Engineer: The target is a ribbon-helix-helix domain-containing protein from Pseudomonadota.

Target sequence: MTDISSIYHPPVKRSVEIAGHKTSISLEPLFWDWLRKVAEEEGIPINALVARIDVERIGADNPPGLAGAIRQWLAARALGRHGG

Starting minibinder sequence: SNLSKKEMLEILSLVEKALIEIYKIVESKPEIKSEDVKILVKALYQQVYNGRYKKFDEENFEDSMTIFKMIVEFLEEKGVDVSKYKKILKLYEQ

Structure prediction before any mutation:
Amino acid sequence: MTDISSIYHPPVKRSVEIAGHKTSISLEPLFWDWLRKVAEEEGIPINALVARIDVERIGADNPPGLAGAIRQWLAARALGRHGG
Amino acid sequence: SNLSKKEMLEILSLVEKALIEIYKIVESKPEIKSEDVKILVKALYQQVYNGRYKKFDEENFEDSMTIFKMIVEFLEEKGVDVSKYKKILKLYEQ
Repeated sequence: MTDISSIYHPPVKRSVEIAGHKTSISLEPLFWDWLRKVAEEEGIPINALVARIDVERIGADNPPGLAGAIRQWLAARALGRHGG
Repeated sequence: SNLSKKEMLEILSLVEKALIEIYKIVESKPEIKSEDVKILVKALYQQVYNGRYKKFDEENFEDSMTIFKMIVEFLEEKGVDVSKYKKILKLYEQ
């Protein structure tokens, strides 16, 4: 955690197409970079990965917003907490 | 939640300090080896820093605490003494 530039960067808003609609998502740069890396590893476009996460999100009892769901999904994956 | 904004910011301050310690633990323990775990700790630190110093947002706070809890539980499963971090979680879960 020694890269000072990565610590001081606010969330970045990007538009992602989900089910024919553009959805605006704000994530910190480290989460964007990580999401992109995972999409590349899975061999799918980033919007397809986000759409999958969105489907899982809306099935939850008290769903977070999409940005929160993406962060939590990445966390669960990193920690070995979901099937993937 | 029954937490005031001041209390949430105080908890984030404790989480920020905890994440610095947790990053060192993750780097030092081969049994916790994972670039993804290191990335997670760094990314959560960035999120917590933004919530504490740039723009406080209650949804961001709740999201940060959810992820922090996941990390603490992971460390406990790996045999790390997490008693200090559980005390922080108790302030959140009061």

Analyst: All structures and binding outcomes here are predictions from modelling, not measurements.

Engineer: What happens with binder replacements L to A at position 19, I to V at 20 and I to V at 67?

Analyst: The design comes out far behind the start, our template, in the prediction. Positions 19 and 20, in helix 1, only grazed target M1. In helix 3, I67 rested against target R71, Q72 and A75, while the shorter valine just brushes A75. That lost packing is the likeliest cause, though it isn't isolated.

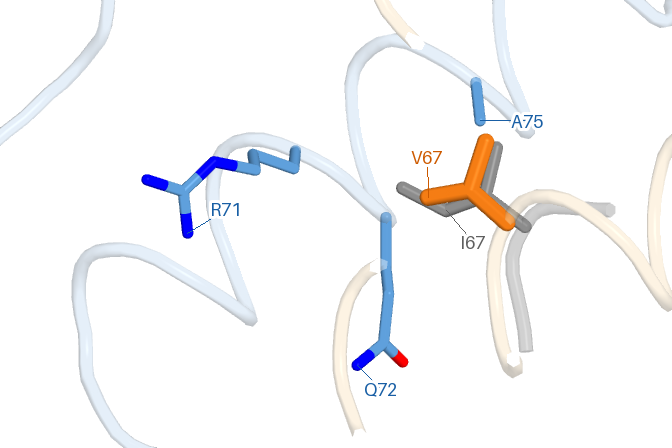
I to V at position 67 near target R71, Q72 and A75, with the old side chain gray, the new one orange and the target's residues blue. These views use one predicted model apiece and draw its polar contacts as dashes; the description keeps to bonds found in a majority of the models.

Engineer: What about Y to L at position 23, Y to L at 49 and T to V at 66?

Analyst: It ranks about level, so the template stays. Position 23 lets go of target M1, L49 in helix 2 touches target I7 as well as Y8, and V66 keeps target Q72. Binder M70 also loses its packing, so gains and losses may cancel.

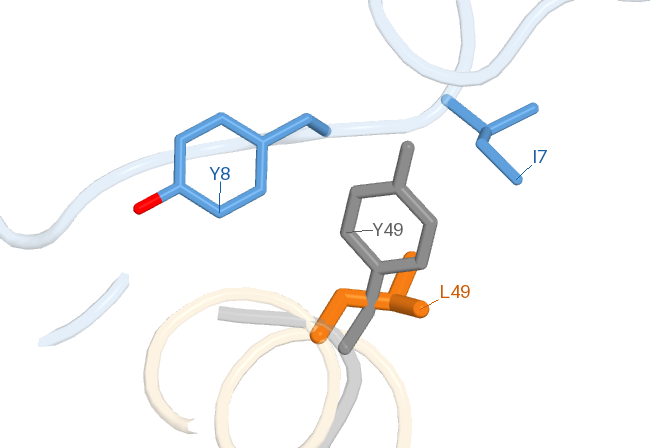
Y to L at position 49, with target I7 and Y8.

Engineer: And L to I at position 40 with N to I at 50?

Analyst: The modelled interaction gets much weaker. In helix 2, I40 trades target A78 for F31, and I50 replaces a hydrogen bond to the target's H9 backbone with packing on Y8 and E28. Binder Q46 and Q47 lose contacts too, suggesting that one or both isoleucines disturb how the helix sits.

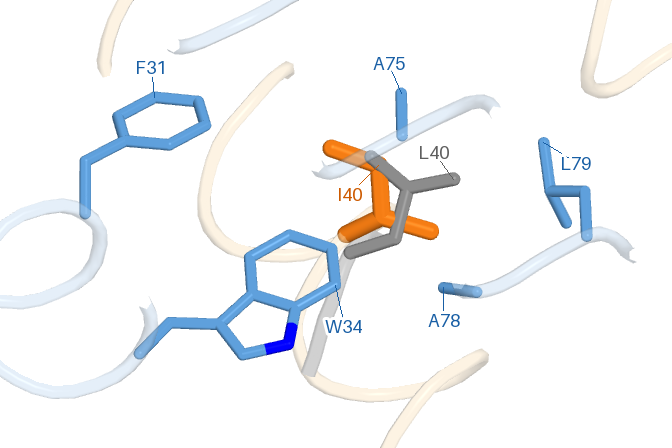
L to I at position 40, with target F31, W34, A75, A78 and L79.

Engineer: How does M to R at position 70 fare?

Analyst: Predicted affinity decreases. Methionine lay on target A75, A76 and L79, whereas arginine hydrogen-bonds to the target's Q72 backbone instead. A charged group probably suits that nonpolar patch poorly.

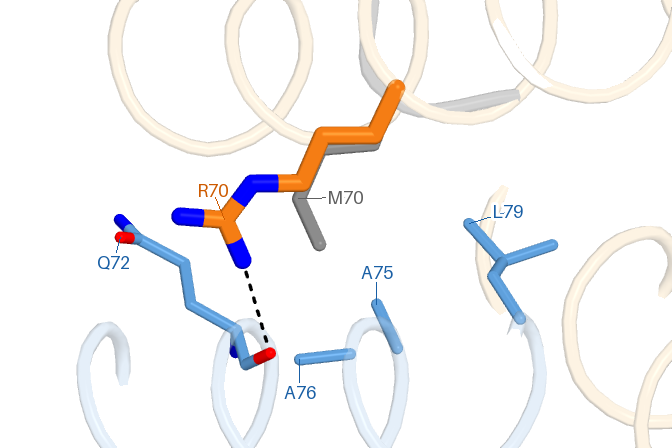
M to R at position 70, with target Q72, A75, A76 and L79.

Engineer: And D to F at position 36?

Analyst: It ranks worse. In helix 2, the ring keeps target A78 and adds W34, but gives up aspartate's salt bridge to target K37. The added packing apparently doesn't compensate for removing the acid.

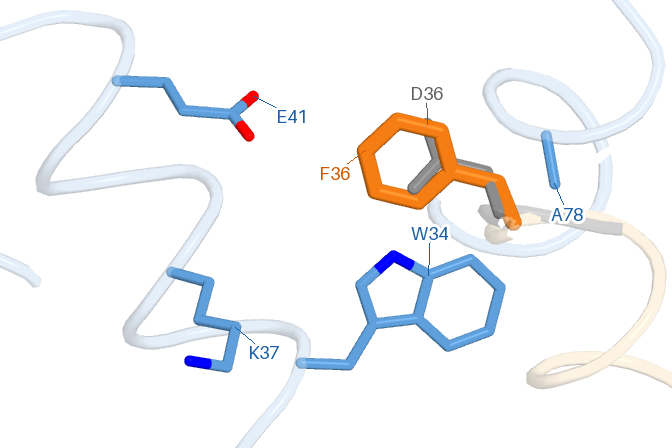
D to F at position 36, with target W34, K37, E41 and A78.

Engineer: What about L to S at position 40 with I to A at 67?

Analyst: The pair is predicted to destabilize the complex severely, and the binder can't be placed reliably. L40 covered target W34, A75, A78 and L79, and I67 also met A75. Shrinking both presumably hollows out the hydrophobic center.

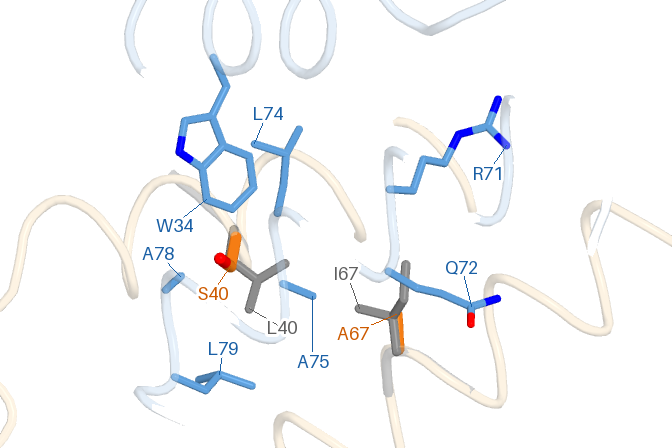
L to S at position 40 and I to A at 67, laid onto the template's pose, with target W34, R71, Q72, A75 and L79.

Engineer: Take Y to V at position 49, K to Y at 54 and N to D at 60.

Analyst: This comes out ahead in the prediction and becomes the template. V49 still meets target Y8, and Y54 has no stable contact in this model. In helix 3, N60 only skimmed target R71 and E28, while aspartate forms a salt bridge with R71 despite the like charge of E28. That bridge may help, but no replacement is isolated.

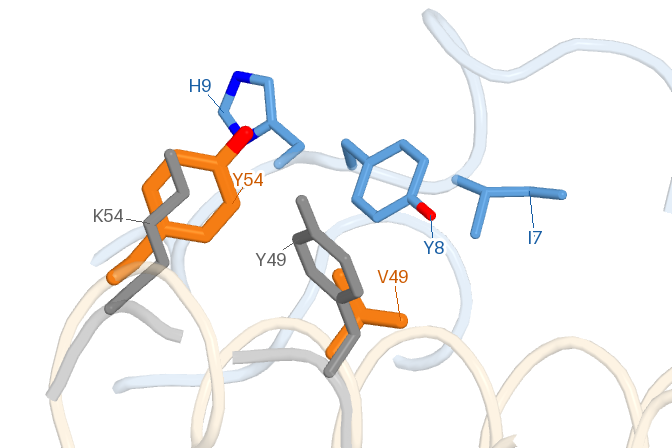
Y to V at position 49 and K to Y at 54, with target I7, Y8 and H9.

Engineer: What of Q to M at position 46, Y to W at 53 and E to Q at 73?

Analyst: The modelled interaction gets weaker. In this template, Q46 hydrogen-bonds to the target backbone at S6, I7 and L30. Methionine packs nearby but cannot supply those bonds, a plausible cause. W53 also loosens from target Y8, and Q73 loses a salt bridge to target R81.

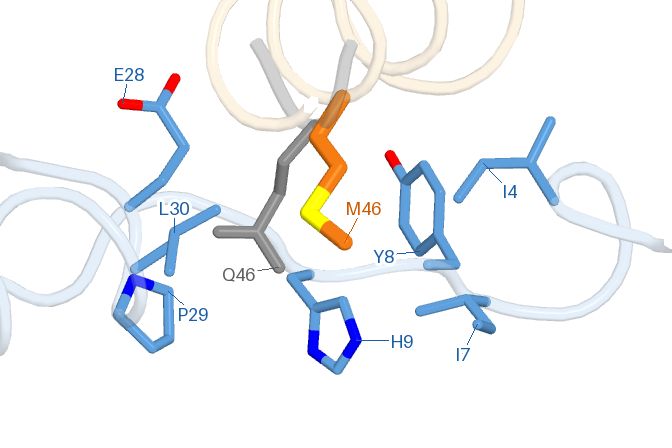
Q to M at position 46, with target I7, H9, E28 and L30.

Engineer: And N to A at position 50 alone?

Analyst: Predicted affinity increases, making this the template. Asparagine leaned on target P11, whereas alanine lightly touches H9, P10 and P11, and binder A43 gains target L30. A small side chain may let helix 2 settle against that loop.

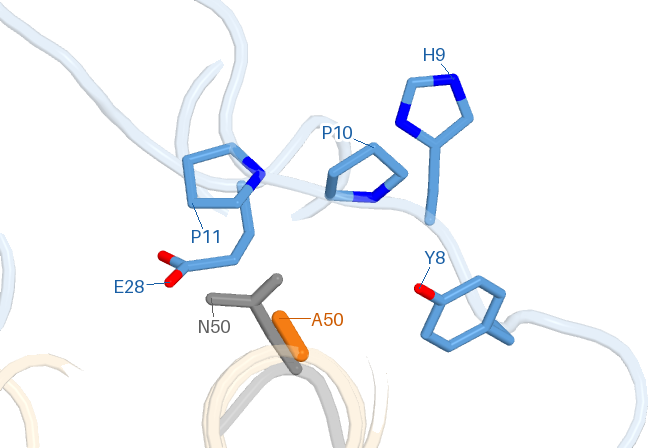
N to A at position 50, with target H9, P10 and P11.

Engineer: How about E to Q at position 73 with F to Y at 74?

Analyst: The ranking hardly moves, and the template stands. In helix 3, Q73 drops the salt bridge to target R81, while tyrosine meets target L79 as phenylalanine did. That bridge looks dispensable.

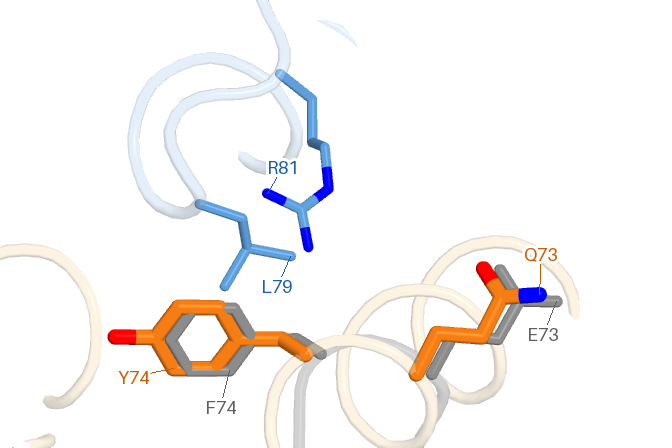
E to Q at position 73 and F to Y at 74, with target L79 and R81.

Engineer: What about K to N at position 24 and G to I at 51?

Analyst: They are predicted to stabilize the complex, and both enter the template. Neither position holds a target contact before or after. Binder D63 regains packing on target R71 while other contacts fade, so the contacts don't explain the gain. Replacing glycine might steady helix 2.

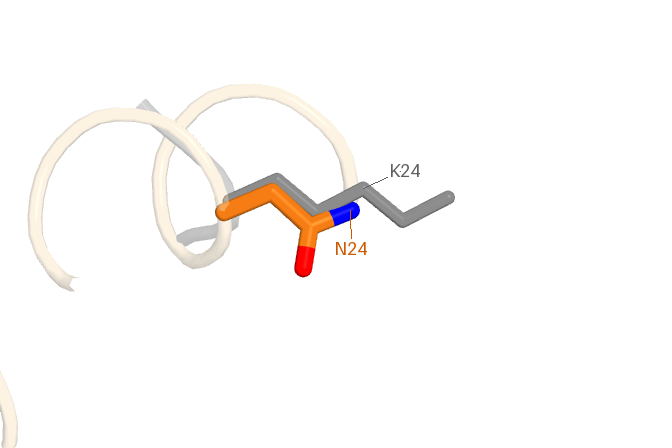
K to N at position 24, with no target residue close enough to draw.

Engineer: And Y to L at position 23, S to E at 28 and Y to L at 45?

Analyst: Predicted affinity is about unchanged, so none is kept. Binder positions 23 and 28, in helix 1, make no lasting target contact. L45 meets target I7 as tyrosine did, suggesting the ring is optional.

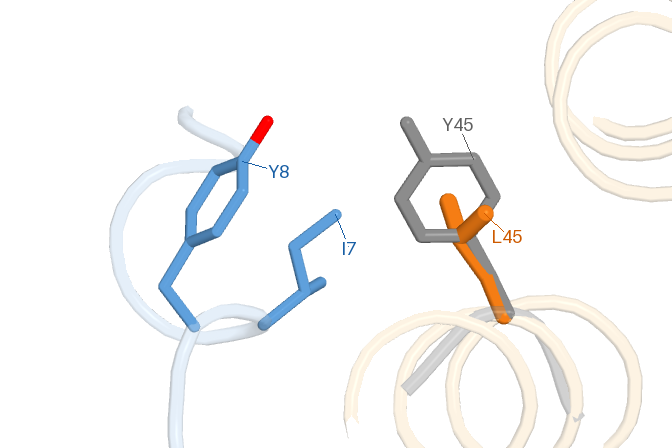
Y to L at position 45, with target I7 and Y8.

Engineer: Consider L to A at position 44, V to L at 49 and F to Y at 74.

Analyst: It ranks alongside the template without displacing it. Position 44 only grazes target F31 either way, L49 adds target I7, and Y74 keeps target L79. Binder Q46, Y53 and I67 lose some packing, perhaps offsetting the addition.

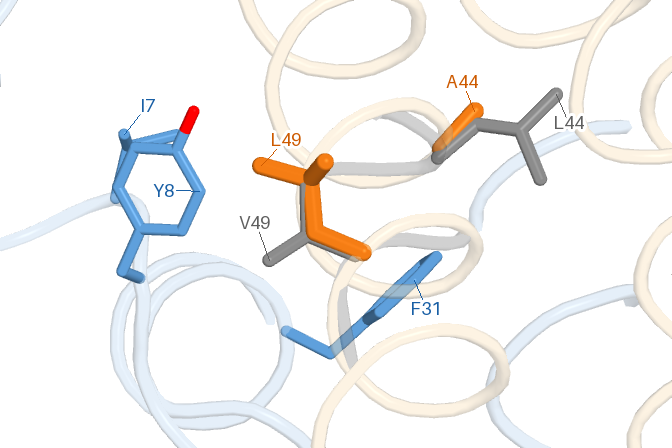
V to L at position 49 and L to A at 44, with target I7, Y8 and F31.

Engineer: What about Y to F at position 54, F to Y at 74 and S to E at 83?

Analyst: The modelled interaction holds steady, and so does the template. By now Y54 lies along target Y8, H9 and P10 and hydrogen-bonds to the Y8 backbone. Phenylalanine keeps the packing without the bond, so the hydroxyl seems unnecessary. Y74 retains target L79, and position 83, in helix 4, stays off the interface.

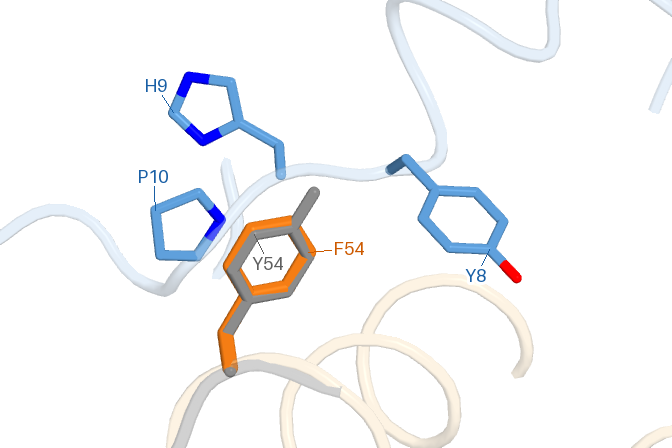
Y to F at position 54, with target Y8, H9 and P10.

Engineer: And E to Q at position 73 by itself?

Analyst: It comes out even in the prediction and isn't kept. Here both side chains merely brush target R81, so the charge appears to contribute little.

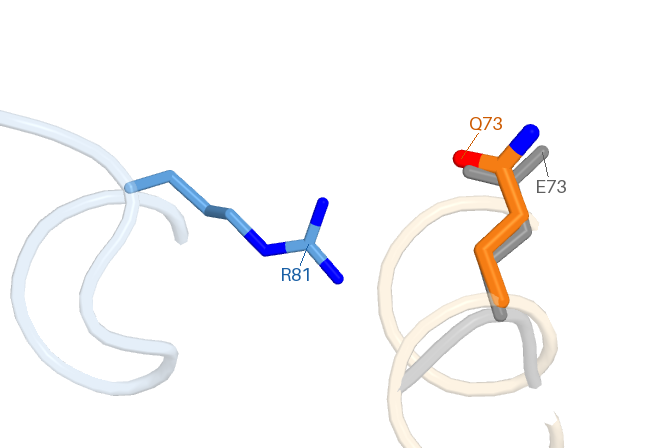
E to Q at position 73, with target R81.

Engineer: How does E to D at position 77 do?

Analyst: It ranks about the same, leaving the template in place. The shorter acid loses the salt bridge from helix 3 to target R81, again suggesting that pairing there matters little.

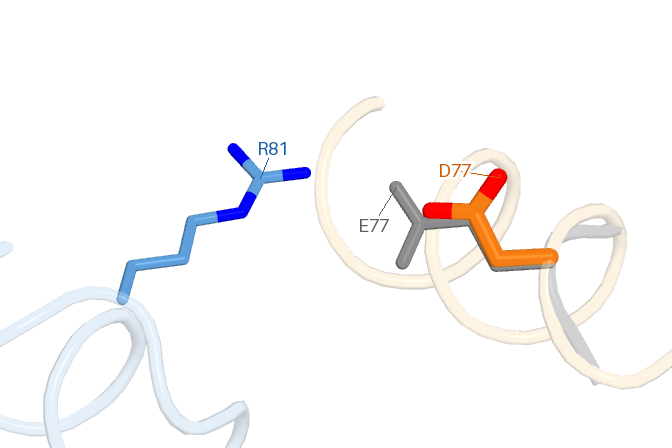
E to D at position 77, with target R81.

Engineer: What about K to V at position 42, D to N at 63 and I to Y at 67?

Analyst: Predicted affinity decreases sharply. Position 42 was only marginally involved, but N63 loses the salt bridge to target R71, the hydrogen bond to Q72 and the packing on G68. Y67 keeps only target A75, and the binder shifts. Lost charge and added bulk could both contribute.

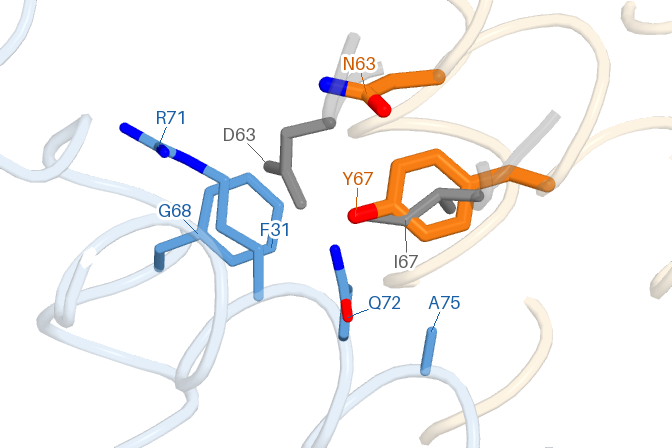
I to Y at position 67 and D to N at 63, with target G68, R71, Q72 and A75.

Engineer: And Q to F at position 46?

Analyst: It ranks far worse. The ring packs against target I4, I7, Y8 and L30, but glutamine's hydrogen bonds to the target backbone vanish, and binder Y53, Y54 and D63 lose contacts. As with methionine, nonpolar packing seems a poor substitute for those bonds.

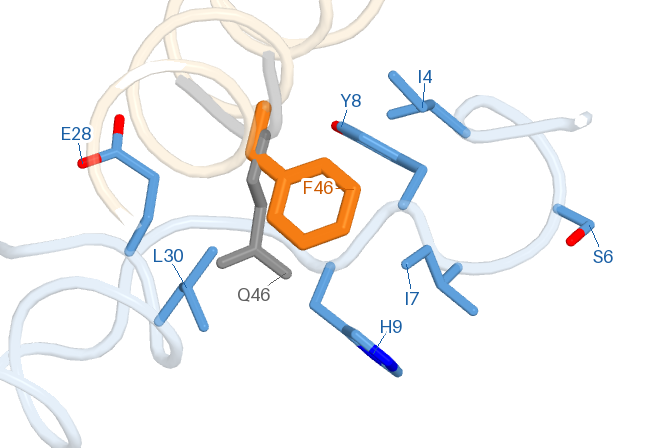
Q to F at position 46, with target S6, I7, Y8 and L30.

Engineer: What about L to I at position 40 with I to W at 67?

Analyst: The design falls far behind in the prediction, with no dependable placement on the target. Both original residues met target A75, where a differently branched side chain and a bulky ring may not fit. Their effects can't be separated.

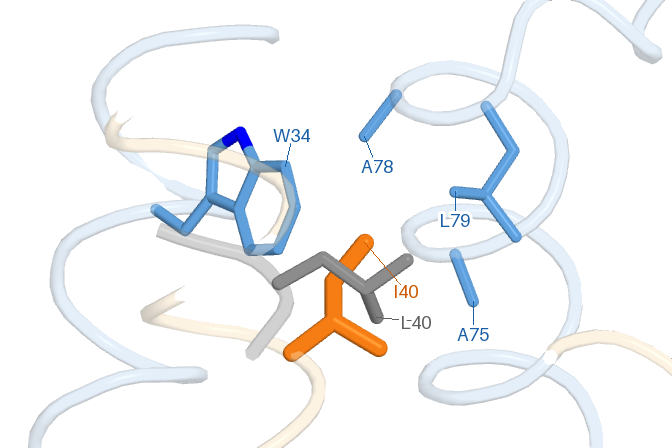
L to I at position 40, with target W34, A75, A78 and L79.

Engineer: Which design is best overall?

Analyst: The current template, carrying N24, V49, A50, I51, Y54 and D60. It ranks far better than the start, and its interface is confidently predicted.

Final sequence: SNLSKKEMLEILSLVEKALIEIYNIVESKPEIKSEDVKILVKALYQQVVAIRYYKFDEEDFEDSMTIFKMIVEFLEEKGVDVSKYKKILKLYEQ

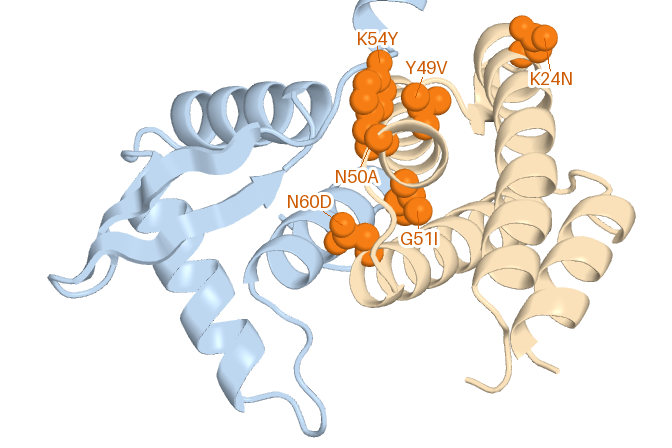
The whole final complex, with the target pale blue, the binder pale orange and side chains that differ from the start as orange spheres.

Engineer: What does this target want from a binder?

Analyst: The predictions favor a hydrophobic center of binder L40, I67 and M70 over the target surface around W34, A75 and L79. Every design changing 40 or 67 ranks far worse, though always with other replacements present. Around that center, they favor glutamine at 46 for bonding to the target backbone, small alanine at 50 beside the target's proline loop, and probably acids at 60 and 63 facing target R71. N24 and I51 help as a pair, for unclear reasons.

Positions 45, 49, 54 and 74 appear to accept similar nonpolar or aromatic side chains, and salt bridges to target R81 look optional. The predictions argue against nonpolar replacements at 46, arginine at 70, phenylalanine at 36, and shrinking or enlarging the central side chains.